Biochemist: The target is a group 1 truncated hemoglobin from Pseudomonadaceae: MRVLAIILISLLALWGCRSGPPESQPQPPDGSLFVELGGLAGISRVVDGLLFRIADDQRIVHHFAEADFERLRIQLIEQLCTESGGPCQYQGDSMAEAHAGMSITESEFQAMLEDLAAAMDEEGIAPATQRRLLTRLRPLGRDIIAH

The starting minibinder is: RRRDDDDDDDLRRRARRFLRHHAMDVVQRYARENGDGPPGSAISYLLAWRDVAREMYREHRDEFERARSVEELRALLERLEPRMRRLLAEFMAR

Structure prediction before any mutation:
């Protein structure tokens, strides 16, 4: 019976069985972090909030003096899309190129994560969702932090 | 007291977020139209974007705070876009 659910099919085919509108909201599996962030549109809003906070963050704003603005924004969106399990394809060299010439400290990386968390919170993303994303991002600091 | 204030605070935060995101779209179009920045341009655009968003909210505070729906905010932002573009050009020229 239920099996069909996805099959719709039938279901609907079932001629109107009832206005059983698609009522289920399946709980997202682990690979659904992208959906919980609001997809590309939600991630874009989070990235804009992050960049707005970076503009006021004297601890880290200087690291962006040499970056290309359009490339920076797009690469941040692609990074979060990839790390959340979305349909983006992050090119390995893109991350390294986006941070080429940056020498960030561990405390500066933490400041970036704080700004990201605040941006997610401002967009109304659930705290558990925020923690899942941050946990996936922390290991990437090893590739960015200078010695 | 706190509950009613929370609703008004949510509306004001929403208006500022919508303005900020719309201003980002304006900045990106401006950057494409002006042939891009050399690599050192990101901080100039970032700071100009921040300043445009702040100045637009300051100049039009009453209108932003009166908006009660996303549709009203969108209409307001579309009407204000020429002013945003002029401010952006001024800030980029600094």
């Amino acid at each position: 019976m239920r099996v069909l659910a996805i099959i719709l099919i039938s279901l609907l085919a079932l001629w109107g069985c009832r206005s059983g509108p698609p009522e289920s909201q399946p709980q997202p599996p682990d690979g659904s972090l992208f959906v919980e962030l609001g997809g590309l549109a939600g991630i874009s809003r989070v990235v804009d909030g992050l960049l707005f906070r970076i503009a006021d963050d004297q601890r880290i704003v200087h690291h962006f003096a040499e970056a290309d603005f359009e490339r920076l924004r797009i690469q941040l969106i692609e990074q979060l899309c990839t790390e959340s399990g979305g349909p983006c394809q992050y090119q390995g060299d893109s991350m390294a190129e986006a941070h080429a010439g940056m020498s960030i400290t561990e405390s500066e990386f933490q400041a970036m994560l704080e700004d990201l968390a605040a941006a997610m919170d401002e967009e109304g993303i659930a705290p558990a969702t925020q923690r899942r994303l941050l946990t996936r991002l922390r290991p990437l600091g090893r590739d960015i932090i200078a010695h | 007291r706190r509950r009613d204030d929370d609703d008004d605070d949510d509306l004001r935060r929403r208006a500022r977020r919508f303005l900020r995101h719309h201003a980002m779209d304006v900045v990106q179009r401006y950057a494409r139209e002006n042939g891009d920045g050399p690599p050192g341009s990101a901080i100039s655009y970032l700071l100009a974007w921040r300043d445009v968003a702040r100045e637009m909210y300051r100049e039009h505070r009453d209108e932003f705070e009166r908006a009660r729906s996303v549709e009203e905010l969108r209409a307001l932002l579309e009407r204000l876009e020429p002013r945003m573009r002029r401010l952006l050009a001024e800030f980029m020229a600094r």

Structural biologist: Every structure and outcome here is computed, and none is measured.

Biochemist: Characterise the effect of the binder substitutions Arg17→Gly/Tyr45→Gln/Arg50→Gln.

Structural biologist: Unfavourable: predicted binding suffers. Gly17 gives up a salt bridge to target Glu123, and Gln45 loses contact with target Phe69. Gln50 keeps a hydrogen bond to target Asp56 but cannot pair charges with it. Any of these losses could contribute.

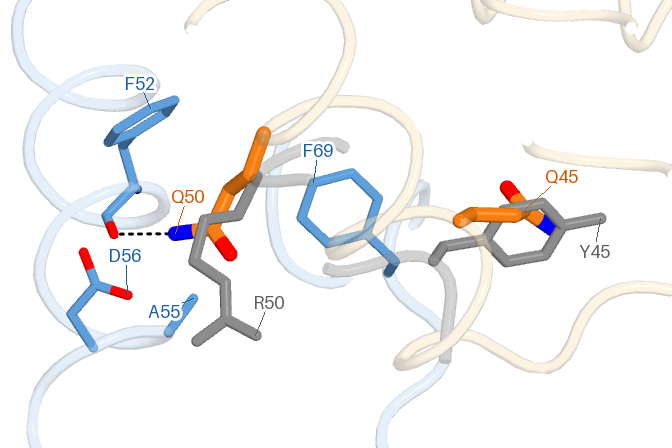
Arg50→Gln and Tyr45→Gln, with old side chains gray, new ones orange, and target Phe52, Ala55, Asp56 and Phe69 blue. The close-ups each come from a single predicted structure, whose polar contacts are dashed; the description keeps to bonds found in a majority of the models.

Biochemist: Does Met24→Trp/Ser41→Tyr/Ala42→Arg make this a weaker binder?

Structural biologist: Yes, it is predicted to be weaker. Met24 lies against target Asp48, Phe69 and Arg73, whereas Trp24 finds no lasting partner. Tyr41 and Arg42 only graze the target loop around Ala67. The binder shifts, perhaps to accommodate the larger side chains.

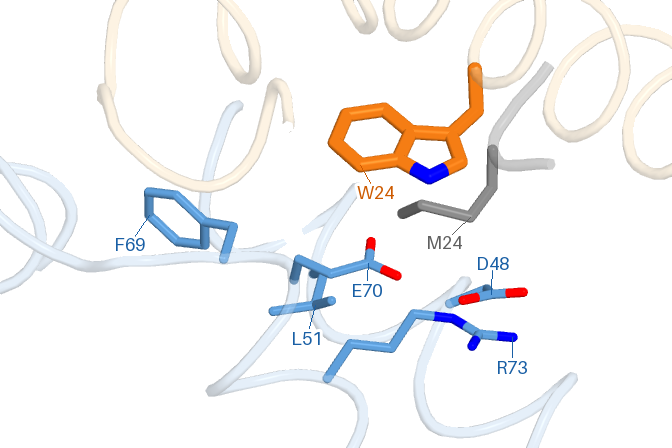
Met24→Trp with target Asp48, Leu51, Phe69, Glu70 and Arg73.

Biochemist: Assume Tyr45→Gly is introduced alone. Is binding predicted to drop?

Structural biologist: Yes, it is predicted to drop. Tyr45, on the binder's second helix, rests against target Phe69, which glycine hardly reaches. That aromatic contact probably matters, and glycine may also loosen the helix.

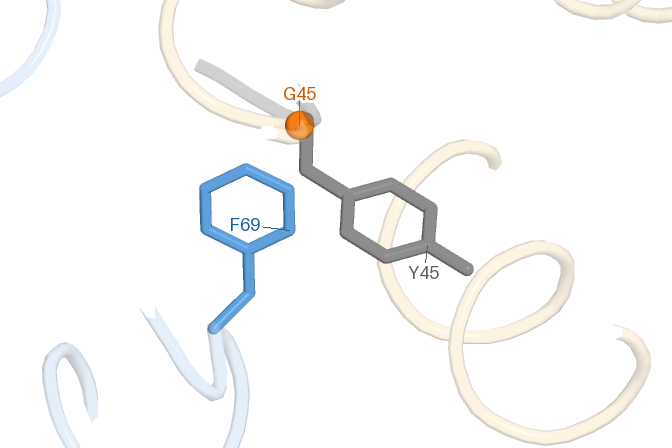
Tyr45→Gly with target Phe69.

Biochemist: What is the effect of Arg50→Ile?

Structural biologist: Very unfavourable: modelled binding suffers greatly. Binder Arg50 lies against target Phe52 and Ala55, hydrogen-bonds to the Ala55 backbone and forms a salt bridge with Asp56. Isoleucine can supply neither polar interaction, which may be why this design has no reliable placement.

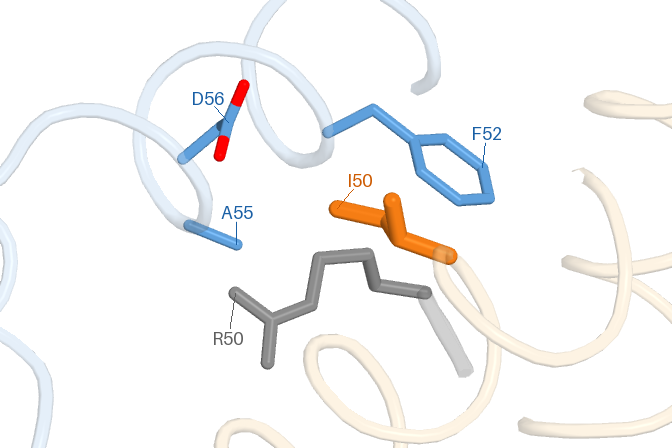
Arg50→Ile with target Phe52, Ala55 and Asp56.

Biochemist: Does Arg50→Tyr weaken binding?

Structural biologist: Yes, predicted binding is far weaker, and the placement is again uncertain. Tyrosine offers a ring and a hydroxyl but no positive charge, suggesting that bulk and hydrogen bonding cannot replace arginine beside target Asp56.

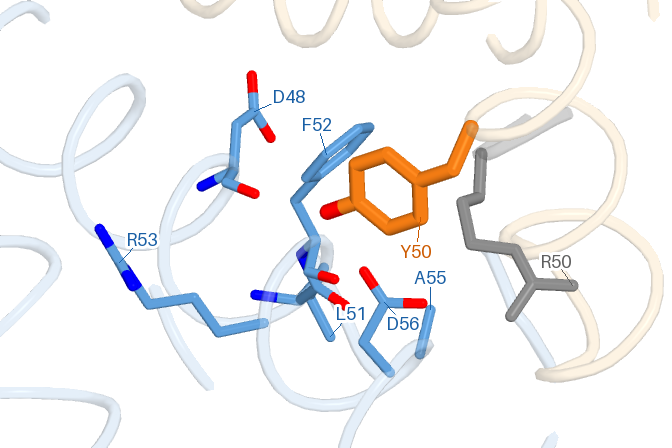
Arg50→Tyr laid onto the incumbent's pose, with target Asp48, Leu51, Phe52, Arg53, Ala55 and Asp56.

Biochemist: With Leu46→Ile/Arg50→Glu, is binding expected to drop?

Structural biologist: Yes, it is expected to drop sharply, with no dependable binding geometry. Glutamate would put a negative charge near target Asp56, while isoleucine reshapes the side chain lying against target Leu51 and Phe69. Repulsion is plausible, but the two effects cannot be separated.

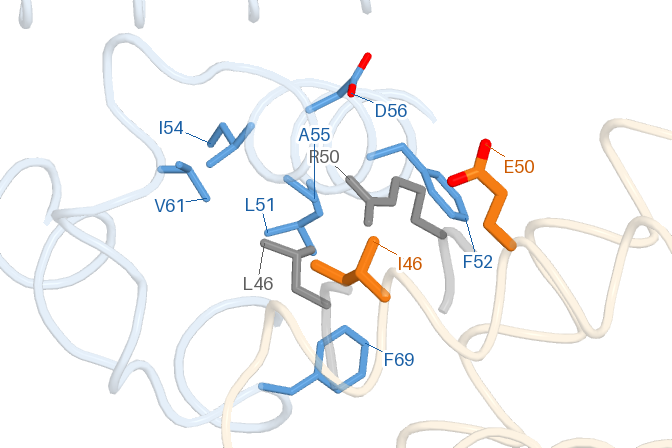
Leu46→Ile/Arg50→Glu with target Leu51, Phe52, Ile54, Ala55, Asp56, Val61 and Phe69.

Biochemist: Characterise the effect of Ala53→Met.

Structural biologist: Strongly unfavourable for predicted binding. Ala53, on the binder's second helix, sits against target Phe52. Methionine may be too large for that space, though without a trustworthy placement this remains an inference.

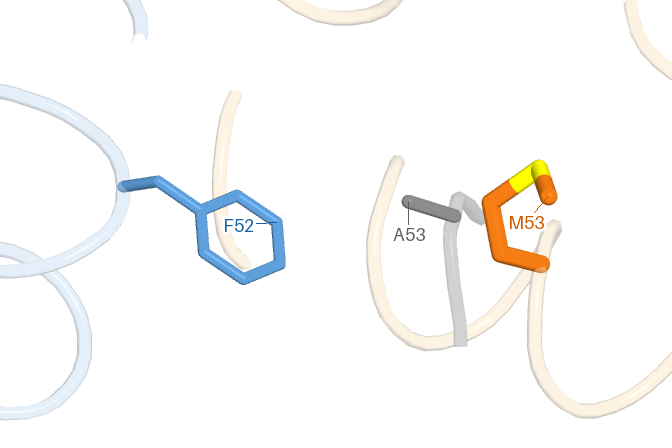
Ala53→Met laid onto the incumbent's pose, with target Phe52.

Biochemist: Does Val27→Leu make a weaker binder?

Structural biologist: Yes, weaker in the prediction. Both side chains reach target Phe69 from the binder's first helix, so the contacts do not explain the difference.

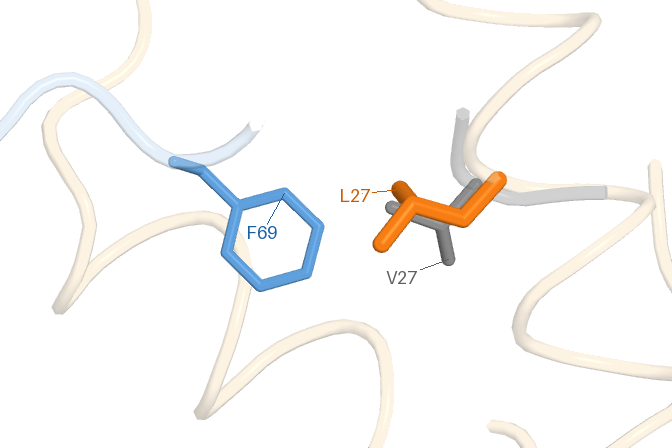
Val27→Leu with target Phe69.

Biochemist: Assume Ser41→Asn is introduced. Is binding predicted to drop?

Structural biologist: No, it is predicted to rise. Ser41, at the start of the binder's second helix, only brushes target Ala65 and Ala67. Asn41 makes a backbone-to-backbone hydrogen bond with target Ala67 and also bonds to the backbone of target Phe69, probably securing the helix end against the loop. This design becomes the incumbent.

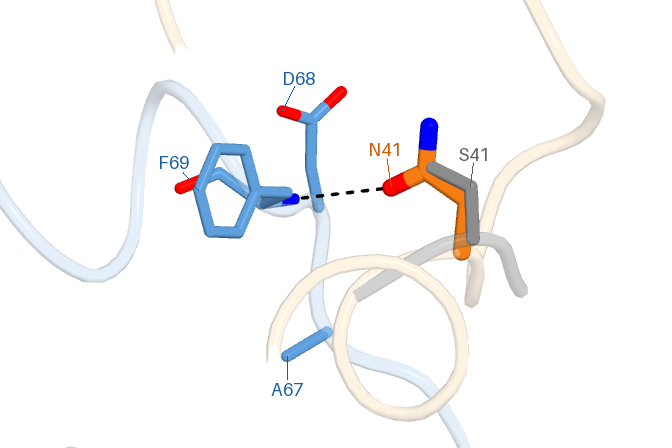
Ser41→Asn with target Ala67, Asp68 and Phe69.

Biochemist: How does Arg17→Ala/Leu46→Ile affect that incumbent?

Structural biologist: Very unfavourably: computed binding suffers greatly. Ala17 loses arginine's hydrogen bond to the target Glu122 backbone and its salt bridge to Glu123, and binder Arg20 also parts from Glu123. Ile46 retains target Leu51 and Phe69 and adds Ala55. The polar losses look costly, but isoleucine's branching could also contribute.

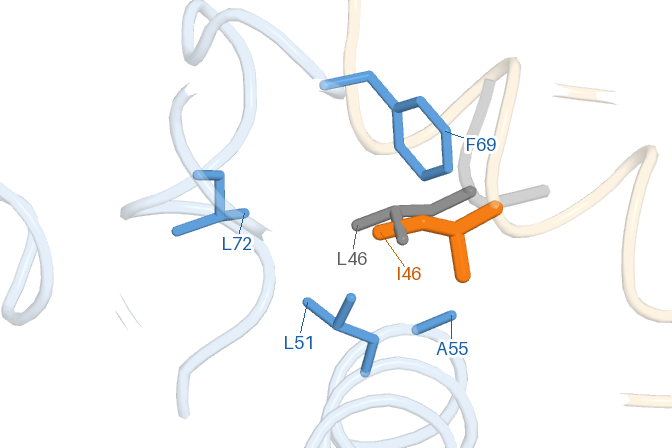
Leu46→Ile with target Leu51, Ala55, Phe69 and Leu72.

Biochemist: Does Ala42→Gly weaken the incumbent?

Structural biologist: Yes, modelled binding is weaker. Binder Ala42 nestles against target Ala67 and Phe69 and shares a backbone hydrogen bond with Ala67. Glycine only skims them, and neighbouring Asn41 loses its hydrogen bonds too. In this setting, extra flexibility may unsettle the helix end.

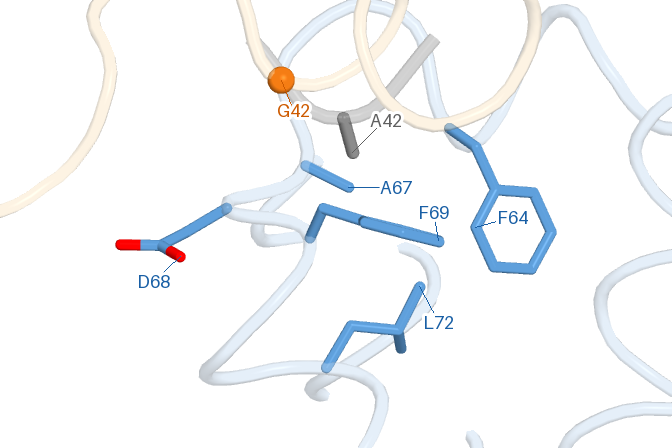
Ala42→Gly with target Phe64, Ala67, Asp68, Phe69 and Leu72.

Biochemist: Suppose Arg13→Asp/Asp25→Glu/Leu46→Phe is introduced. Does predicted binding drop?

Structural biologist: Yes, it is predicted to drop steeply. Neither Asp13 nor Glu25 holds a target contact. Phe46 adds target Ala55 and Phe64 to leucine's partners, yet binder Asn41 loses its hydrogen bonds and Arg20 its bridge to target Glu123. The larger ring may disturb the fit, though its effect is not isolated.

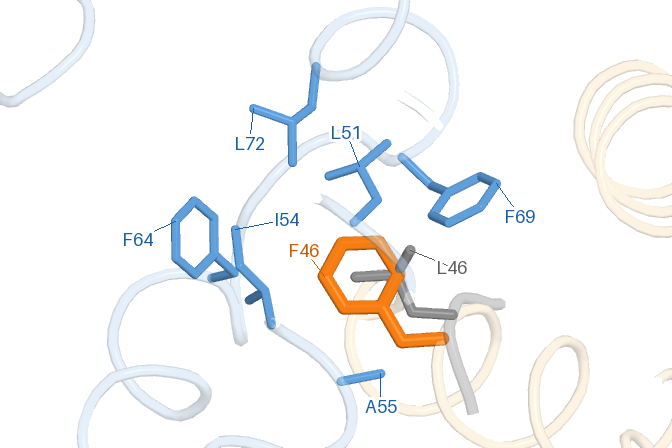
Leu46→Phe with target Leu51, Ile54, Ala55, Phe64, Phe69 and Leu72.

Biochemist: Characterise the effect of His21→Arg/Trp49→Tyr.

Structural biologist: Highly unfavourable: predicted binding suffers badly. Arg21 replaces histidine's hydrogen bond to target Asp48 with a salt bridge, but approaches the like charge of target Arg73. Tyr49 loses tryptophan's contacts with target Asp48, Leu51 and Phe52. The binder moves, and its Asn41 hydrogen bonds disappear. Either substitution could be responsible.

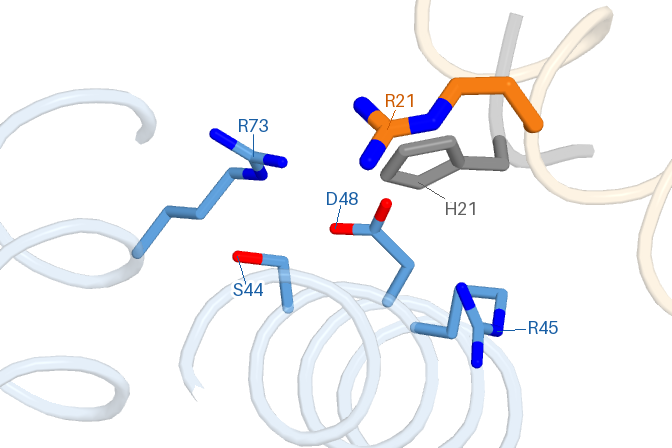
His21→Arg with target Ser44, Arg45, Asp48 and Arg73.

Biochemist: Does Gln28→Ile/Pro38→Gly/Ile43→Glu make a weaker binder?

Structural biologist: No, it is predicted to be stronger. Ile28 keeps the contact with target Phe69 and adds Glu70. In the binder's loop, Gly38 makes a backbone hydrogen bond to target Asp68, where proline has no stable contact. Glu43 keeps target Ala65 but loses Val61 and Phe64. A more pliable loop may help, though no single substitution can be credited. All three enter the incumbent.

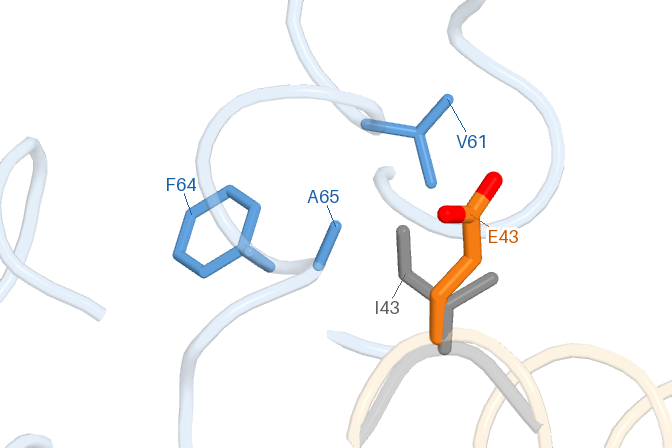
Ile43→Glu with target Val61, Phe64 and Ala65.

Biochemist: Assume Phe18→Glu/Ala42→Gly is introduced. Is binding predicted to drop?

Structural biologist: No, it is predicted to rise. Phe18 has no consistent partner, while Glu18 just reaches target Arg45, a complementary charge. Gly42 now keeps the backbone bond to target Ala67, and binder Glu43 gains one to target Phe64. Since Ala42→Gly alone is unfavourable in the earlier setting, either its altered neighbours now accommodate it or Glu18 outweighs its cost. Both substitutions are kept.

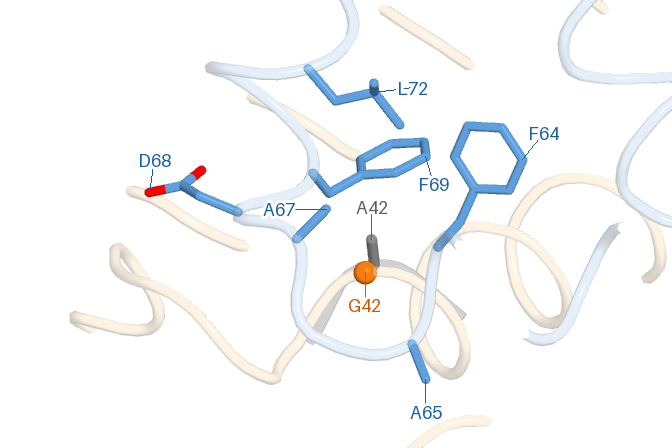
Ala42→Gly with target Phe64, Ala65, Ala67, Asp68, Phe69 and Leu72.

Biochemist: What is the effect of Ala67→Val in the binder?

Structural biologist: Neutral: predicted binding is essentially unaltered. Neither residue engages the target from this loop position. Binder Arg17 loses its hydrogen bond to the target Glu122 backbone, at little apparent cost. The incumbent stays.

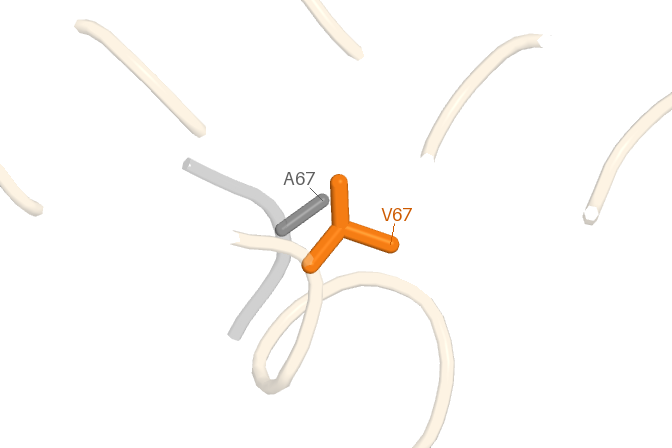
Binder Ala67→Val, with no target residue close enough to draw.

Biochemist: Which design is best overall?

Structural biologist: The one carrying Phe18→Glu/Gln28→Ile/Pro38→Gly/Ser41→Asn/Ala42→Gly/Ile43→Glu. It is predicted to bind far better than the start, with a confidently modelled interface: RRRDDDDDDDLRRRARRELRHHAMDVVIRYARENGDGGPGNGESYLLAWRDVAREMYREHRDEFERARSVEELRALLERLEPRMRRLLAEFMAR

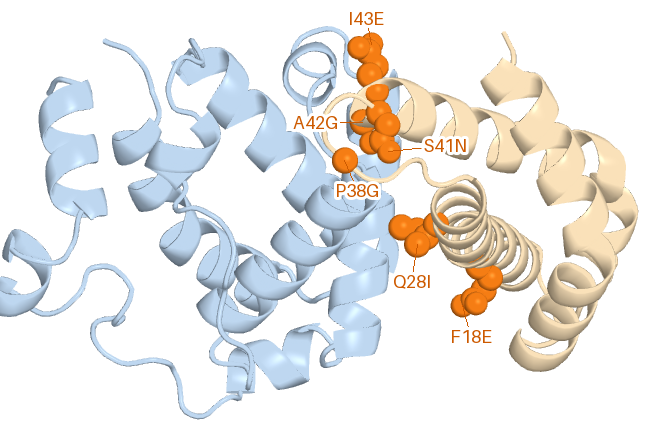
The whole final complex, with the target pale blue, the binder pale orange and side chains that differ from the start as orange spheres.

Biochemist: What does this target want from a binder?

Structural biologist: The predictions favour a hydrophobic centre with charged edges. Binder Met24, Val27, Tyr45, Leu46 and Trp49 cover target Leu51, Phe52 and Phe69, with a small Ala53 against Phe52. Binder Arg50 and Arg54 pair with target Asp56, Arg17 and Arg20 with the target's Glu122 and Glu123 patch, and Arg32 with target Glu70, while His21 hydrogen-bonds to target Asp48.

They also favour backbone hydrogen bonds along target Phe64 to Phe69, supplied by binder Gly38, Gly40, Asn41, Gly42 and Glu43. Asn41 is the only gain shown by a lone substitution, and Gly42 is supported only alongside other changes.

They argue against replacing binder Arg50, enlarging Ala53 or Val27, or stripping Tyr45 of its ring. Changes at binder positions 17, 21, 24, 46 and 49 also look risky, although that evidence comes only from combined substitutions.